Substitutions at the interface between a nanobody and chitooligosaccharide deacetylase

The site considered here poses a mixed chemical problem. The target, a chitooligosaccharide deacetylase from Erythrobacteraceae, presents small glycines and alanines beside greasy isoleucine and leucine side chains, with charged arginines and glutamates around them. Loops and helix ends also leave backbone groups open to hydrogen bonding. A binder must therefore fit closely against an uneven surface, satisfy polar groups and avoid placing like charges together. The binder was a nanobody of 119 residues, altered by substitutions tried in turn on the best design so far, the running best. Every structure and every verdict on binding below was computed; nothing was measured in the laboratory.

Target sequence (possibly one domain of the protein): MRRVVLNLHGLGEPHDGVEADERPYWLSFEAFDALLSRIAASGEIGRYEWTFDDGNASDLVAARRLAELGIAARFFVLAGRLDQLHYLRRNDLAELRELGMTVGLHGRSHIDWRSCSRAQLIDETIAARAEIASAVGTPVEEVAIPFGAYDRRVLGWLRQCGFTRIHTSDGGALSDPAAPIWNRTSLRSDMAQAELEALLAGRWSPVQRLRQTLGTLHRRHIA

Starting nanobody sequence: QVQLQESGGGLVQAGGSLRLSCAASGTISSLLGIGWYRQAPGKQREWVAGIRNDGTIKYADFVKGRFTISRDNAKNTVFLQMNSLKPEDTAVYYCNRLLWNFRPPRGPWGKGTQVTVSS

Computed backbone of the complex, before any changes:
Amino acid sequence: MRRVVLNLHGLGEPHDGVEADERPYWLSFEAFDALLSRIAASGEIGRYEWTFDDGNASDLVAARRLAELGIAARFFVLAGRLDQLHYLRRNDLAELRELGMTVGLHGRSHIDWRSCSRAQLIDETIAARAEIASAVGTPVEEVAIPFGAYDRRVLGWLRQCGFTRIHTSDGGALSDPAAPIWNRTSLRSDMAQAELEALLAGRWSPVQRLRQTLGTLHRRHIA
Amino acid sequence: QVQLQESGGGLVQAGGSLRLSCAASGTISSLLGIGWYRQAPGKQREWVAGIRNDGTIKYADFVKGRFTISRDNAKNTVFLQMNSLKPEDTAVYYCNRLLWNFRPPRGPWGKGTQVTVSS
């Protein structure tokens, strides 16, 4: 049975600072609780990997609820947004660790790494990683790529940095959990119910699988 | 998905030892950790020991240094080494996901493995 890596963003009502095209990635607390309760009751908790991007303040609420059900999760934070209104504070990262969660890197400023100079990449990855590790009190070993926007150069750079796990937004089910690259599917409030059901069941049409495979090969090897 | 299967129970005399195994099918990384629980006849299921994915280990007070929980990631298996067994340790032993508050999960549960300690 293949795994499904879920990627969530903010929970609750999107604040005024959330861009219009980002607002569909916010789930209500009610929708999150319903999804969580459904998975907990299914007997298939271990089939799902939970990840959260951007470091929203709601991450702490999510982490507490997941921990009460014995579910581990990964929280990818932006160094440039820590301590800002509506985002996690540096001290919140220690609470995530104490709850048994993993804190990972999502960069500094949520910019497209394919367009970054070497100096910008160092700041987005190496420097931001060190700041987050200092705040959480453990090494930061996992990274989630902003926008899911990568090419061979970005991927090679992240491997040079020594990240043991790189999270993409390529979609599809995860066939090898031991692999260093994990493809994820972003949840949206405007997903059709049938689309959500297929995602949770790990069902992808042959055409969708081929399209995803070809796009992934292109990003990792050709572009 | 993660499925957990208990083994290693049996009949042993007081003061003896048993080693229980909790074999997982699938990866444990999606769980906070693995716990051992037990249920004696007519009693509620209770937490015995837990190991989190980060290696943090905790024991119920009644263990008093007699049991050791460990994990072999290569075999995807969690063990409970039980030494200095007493008749009051007689119970069906189960493994399941570890909750943050160490209370037994509501389910699902396996069949467990019977441990019987004779006096």

In the starting model, the first CDR lay against target residues Arg3, Gly46, Glu49, Gly70 and Ala72. In the second, the side chain of Arg52 hydrogen-bonded to the backbone of target Glu98. The third CDR reached Ile45, Ala67, Leu69 and Leu99 of the target, and framework residues Gln1 and Val2 touched Glu44 and Gly46.

The first variant combined T27R and S30K, both in CDR1. Binder Thr27 hydrogen-bonded to and packed against target Arg3. Ser30 used its side chain to reach the backbone of Gly46, and its own backbone paired with that of Ala72. Binding after the two substitutions was predicted to be much weaker, so the starting design remained the running best. The model gave no reliable placement from which to read new contacts. Bringing a positive charge towards Arg3 through T27R probably contributed, although the pair cannot be separated.

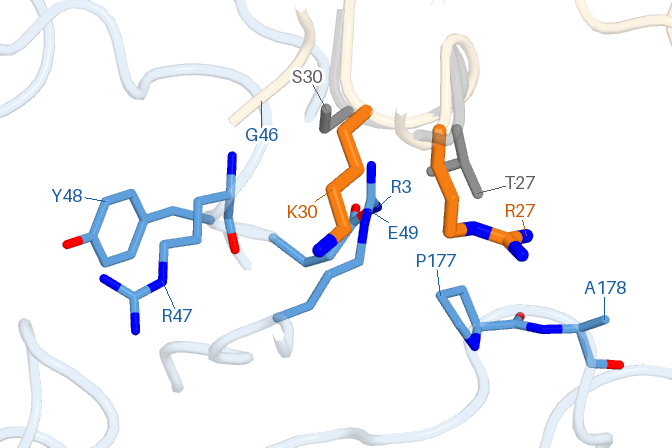
Close-up of T27R and S30K laid onto the earlier design's pose, with the old side chains gray, the new ones orange and target residues including Arg3, Gly46 and Glu49 blue. Throughout, dashed lines are the polar contacts of just the one model drawn; the text goes by what most predictions agree on, which may be fewer bonds.

The second variant carried S30R and L98K. Ser30 made the contacts just described, while Leu98, in CDR3, only grazed target Gly70. The binder was likely far looser than the running best, by prediction, and the running best was kept. No dependable interface was modelled. Both substitutions introduced long, charged side chains, which may have suited this close contact poorly.

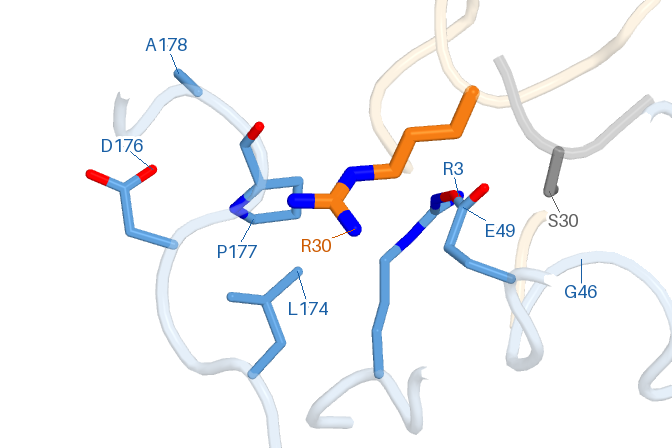
Close-up of S30R laid onto the earlier design's pose, with target residues including Arg3, Gly46 and Glu49.

S30G and L32T were then combined. Leu32, in CDR1, packed on Gly70 and Gly100 of the target and formed a backbone hydrogen bond with Gly70. When introduced into this binder, the pair was predicted to impair binding severely, and neither substitution was carried forward. The new contacts could not be assigned with confidence. Glycine lacks the serine hydroxyl and threonine is less greasy than leucine, so either loss may have mattered.

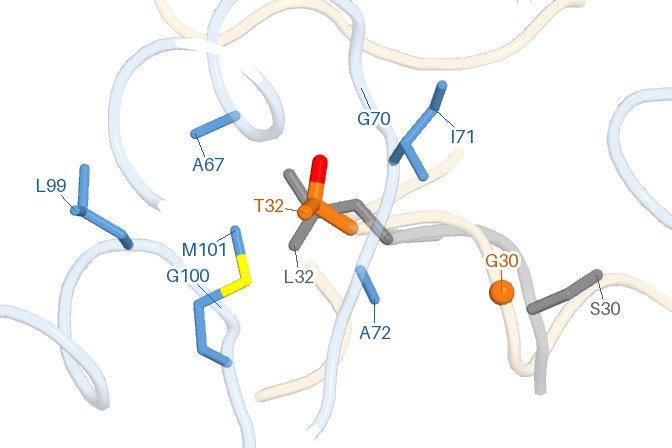
Close-up of S30G and L32T beside target residues including Ala67, Gly70, Ala72 and Gly100.

The same two positions were altered by S30V and L32M, replacing the serine that reached Gly46 and Ala72 and the leucine that lay on Gly70 and Gly100. For this variant, the predicted strength of binding shrank sharply, and the running best stood. Again the pose was too uncertain to interpret. Valine cannot replace the serine side chain's hydrogen bond, a plausible part of the loss; the share due to methionine is unknown.

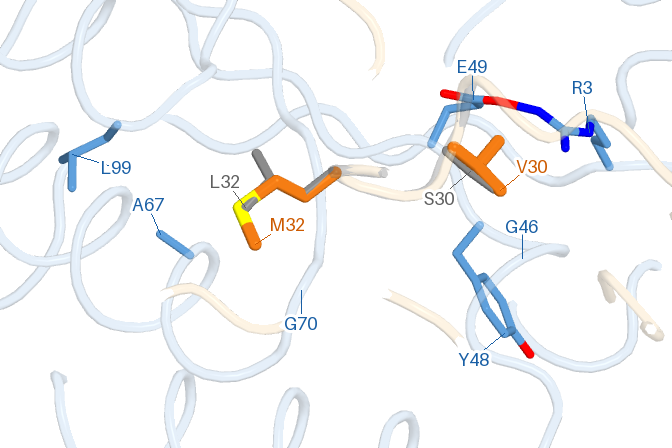
Close-up of S30V and L32M laid onto the earlier design's pose, with target residues including Gly46, Ala67 and Gly70.

L31M and R97F joined a CDR1 substitution to one in CDR3. Leu31 made only marginal contact with Ile45, Gly70 and Ala72. Binder Arg97 packed on Ile45, and its side chain hydrogen-bonded to the backbone of Leu69. The direction of predicted binding was steeply downward, and the running best was unchanged. No trustworthy contacts emerged. Phenylalanine is greasy but cannot supply arginine's hydrogen bond, which may explain some of the loss.

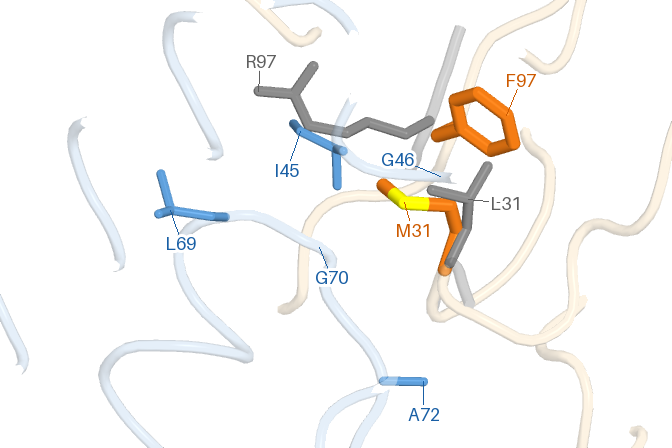
Close-up of L31M and R97F, with target residues including Ile45, Leu69, Gly70 and Ala72.

W100Q and P108L both fell in CDR3. Trp100 packed on target Ala67 and Leu99 and paired through its backbone with Ala67, whereas Pro108 had no steady contact. Binding after these substitutions was predicted to be much weaker, and the running best was retained. The interface could not be placed reliably. Glutamine's polarity may fit poorly beside Ala67 and Leu99, but a contribution from P108L cannot be excluded.

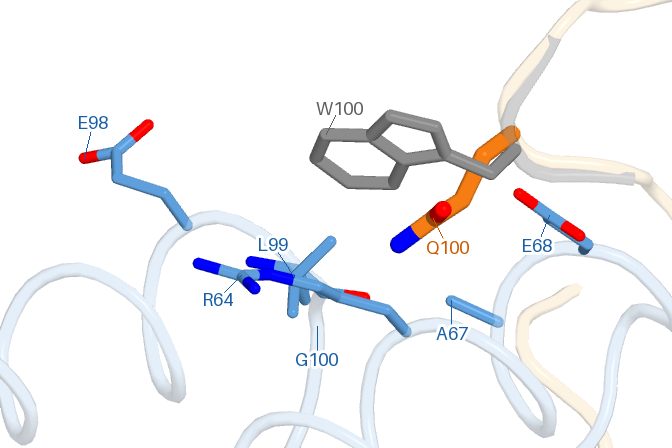
Close-up of W100Q laid onto the earlier design's pose, with target residues including Ala67, Glu98 and Leu99.

L32I and L99A altered CDR1 and CDR3 together. Leu32 packed on Gly70 and Gly100 while its backbone bonded to Gly70; Leu99 packed on target Leu69. The binder was likely tighter than the running best, by prediction, and became the new running best. Ile32 kept the backbone bond and packed on Ala67, Gly70, Ile71, Ala72 and Gly100. Ala99 made only slight contact with Ala67, Glu68 and Gly70, while Arg52 gained a hydrogen bond to the backbone of target Arg97. The broader greasy contact at position 32 probably helped, though the effect of each substitution was not isolated.

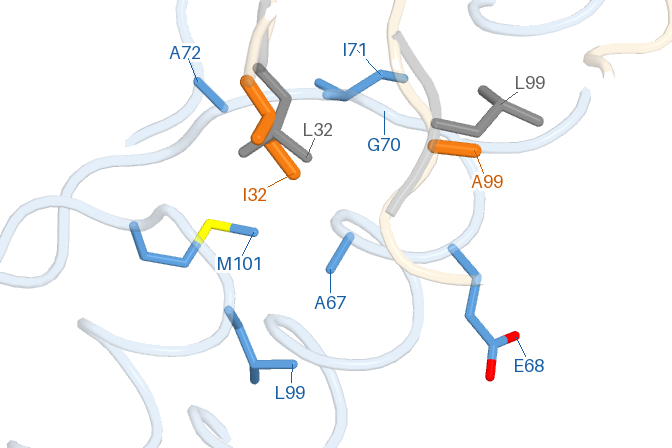
Close-up of L32I and L99A, with target residues including Ala67, Leu69, Gly70 and Ala72.

On this new background, R52S and R97N were introduced. The side chain of binder Arg52 held the backbone of target Arg97 and Glu98; binder Arg97 packed on Ile45 and Gly70 and hydrogen-bonded to the backbone of Leu69. When introduced into this binder, the pair was predicted to impair binding severely, so both arginines were kept. No secure pose was available. Serine and asparagine are polar but much shorter than arginine, and may not have spanned the same distances.

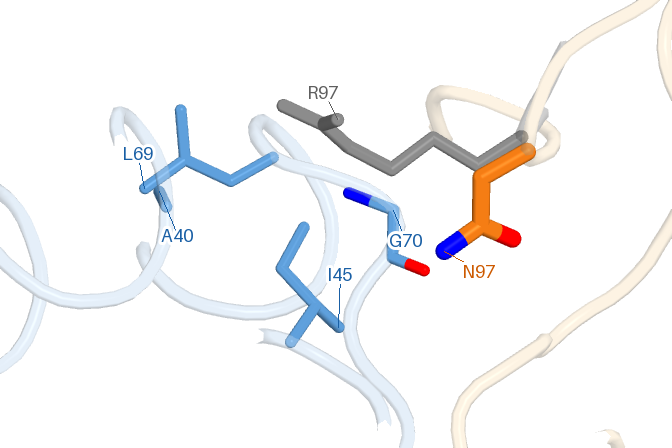
Close-up of R97N laid onto the earlier design's pose, with target residues Ala40, Ile45, Leu69 and Gly70.

S30R was combined with R52H. In the running best, Ser30 retained its backbone hydrogen bond with Ala72, and Arg52 held the backbone of Arg97 and Glu98. For this variant, the predicted strength of binding shrank sharply, and the running best persisted. The replacement contacts were unresolved. Arginine's bulk at position 30 and the loss of arginine at position 52 are both possible causes.

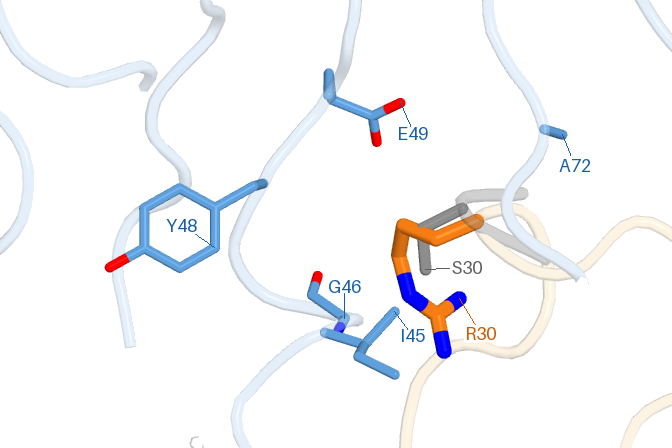
Close-up of S30R, with target residues including Ile45, Gly46, Glu49 and Ala72.

I32T and R52K came next. Ile32 packed across Ala67, Gly70, Ile71, Ala72 and Gly100 and kept its backbone bond to Gly70, while Arg52 made its two backbone contacts. Predicted binding moved steeply downward, and neither substitution was adopted. The model settled on no credible interface. Threonine's greater polarity may have weakened the greasy contact; lysine keeps the positive charge, so charge alone may not suffice at position 52.

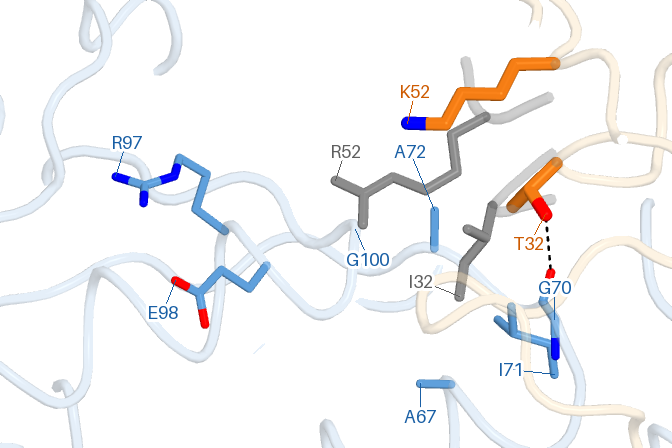
Close-up of I32T and R52K, with target residues including Gly70, Ala72, Arg97 and Glu98.

T56V, in CDR2, accompanied W100A, in CDR3. Thr56 had no steady target contact. Trp100 packed on Ala67 and Leu99, paired through its backbone with Ala67, and used its side chain to hydrogen-bond to the backbone of Glu98. Binding after the two substitutions was predicted to be stronger, and this variant became the running best. Val56 still made no steady contact. Ala100 kept the backbone bond and packing at Ala67, while Ser29 gained a hydrogen bond to target Arg3. The smaller side chain at position 100 may have eased the fit, but T56V was not tested separately.

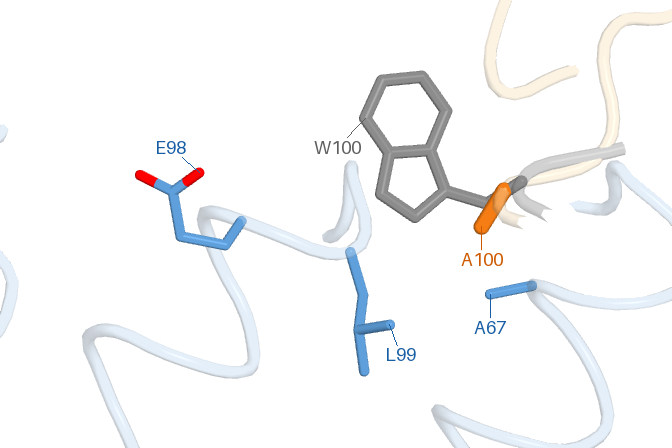
Close-up of W100A, with target residues Ala67, Glu98 and Leu99.

S29Y and L98Y placed tyrosines in CDR1 and CDR3. Ser29 hydrogen-bonded to Arg3 and Glu49, whereas Leu98 scarcely met Gly70. The binder was likely far looser than the running best, by prediction, and the running best was kept. New contacts could not be read reliably. Tyrosine retains a hydroxyl but is far bulkier than serine, which may have disturbed the fit.

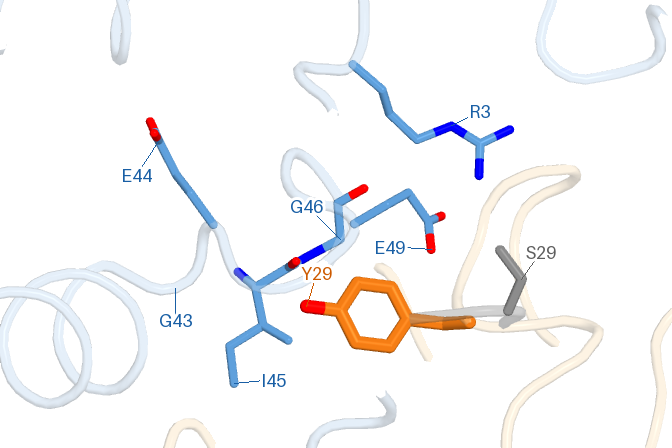
Close-up of S29Y laid onto the earlier design's pose, with target residues including Arg3, Gly46 and Glu49.

S30V was paired with R52N, affecting the backbone contact of Ser30 with Ala72 and the side-chain contacts of Arg52 with the backbone of Arg97 and Glu98. When introduced into this binder, the pair was predicted to impair binding severely, and it was not carried forward. The modelled placement was unreliable. Asparagine is shorter than arginine and uncharged, a likely handicap at position 52.

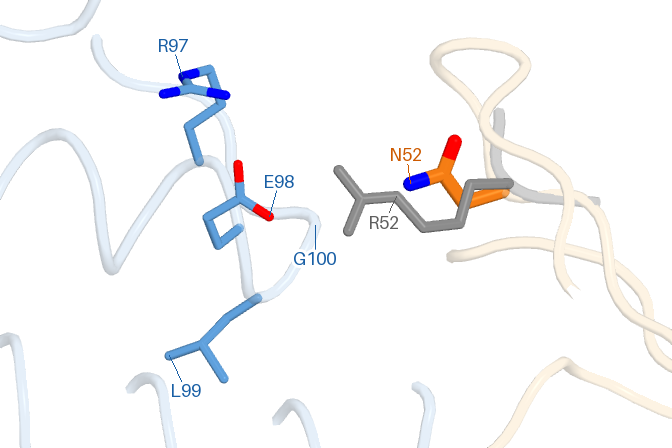
Close-up of R52N laid onto the earlier design's pose, with target residues Arg97, Glu98, Leu99 and Gly100.

S29R and N101V replaced the serine bonded to Arg3 and Glu49 and a CDR3 asparagine that only skimmed Glu68. For this variant, the predicted strength of binding shrank sharply, leaving the running best in place. Arg29 packed on target Trp182 but lay near Arg3, Arg74 and Arg165, while Val101 had no steady contact. Repulsion between like charges offers a plausible reason.

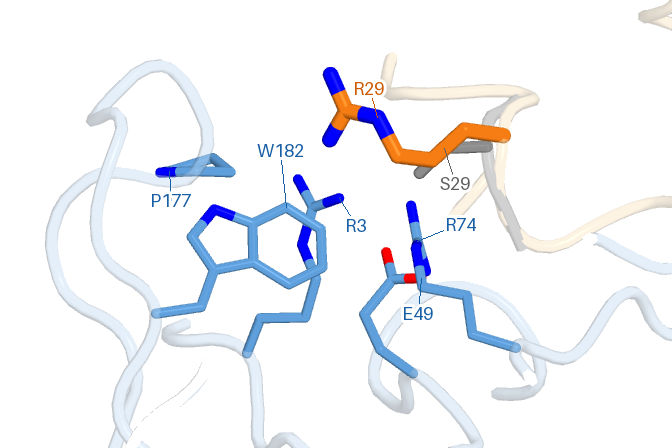
Close-up of S29R, with target residues including Arg3, Glu49, Arg74 and Trp182.

I32F and L98I changed the isoleucine resting on Ala67, Gly70, Ile71 and Ala72, with its backbone bond to Gly70, and the leucine in slight contact with Gly70. Predicted binding turned steeply downward, and the running best was again retained. No firm contacts could be assigned. Phenylalanine is greasy but larger and aromatic, so its shape may have suited this surface less well.

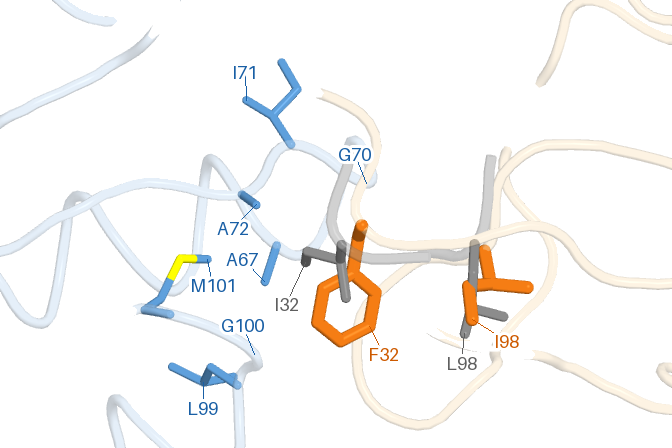
Close-up of I32F and L98I, with target residues including Ala67, Gly70, Ile71 and Ala72.

The overall best was therefore the variant carrying L32I, T56V, L99A and W100A, computed to bind far more strongly than the starting design.

Final nanobody sequence: QVQLQESGGGLVQAGGSLRLSCAASGTISSLIGIGWYRQAPGKQREWVAGIRNDGVIKYADFVKGRFTISRDNAKNTVFLQMNSLKPEDTAVYYCNRLAANFRPPRGPWGKGTQVTVSS

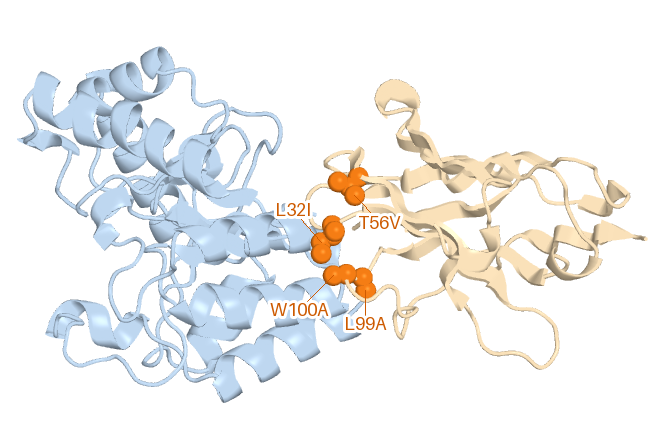
The whole final complex, with the target pale blue, the binder pale orange and the side chains that differ from the start shown as orange spheres.

The predictions favor a compact greasy residue at binder position 32, against target residues Ala67 and Gly70 to Ala72. Isoleucine was the choice carried forward there, while threonine, methionine and phenylalanine appeared only in losing pairs. They also favor arginine at positions 52 and 97, where the side chains reach the backbone of target Arg97 and Glu98, and of Leu69, respectively. No replacement tried at either position was retained, though each was tested alongside another substitution.

Small polar residues appear suited to CDR1 near Arg3 and Glu49. Ser29 bonds to both, and Thr27 packs on Arg3; added positive charge or bulk there is best avoided. Serine is also the safer choice at position 30, whose backbone meets Ala72, since lysine, arginine, glycine and valine all featured in losing pairs. In CDR3, alanine at positions 99 and 100 was compatible with stronger predicted binding, so more side-chain contact is not always better. Because nearly every lesson rests on paired substitutions, single changes would be needed to assign the effects securely.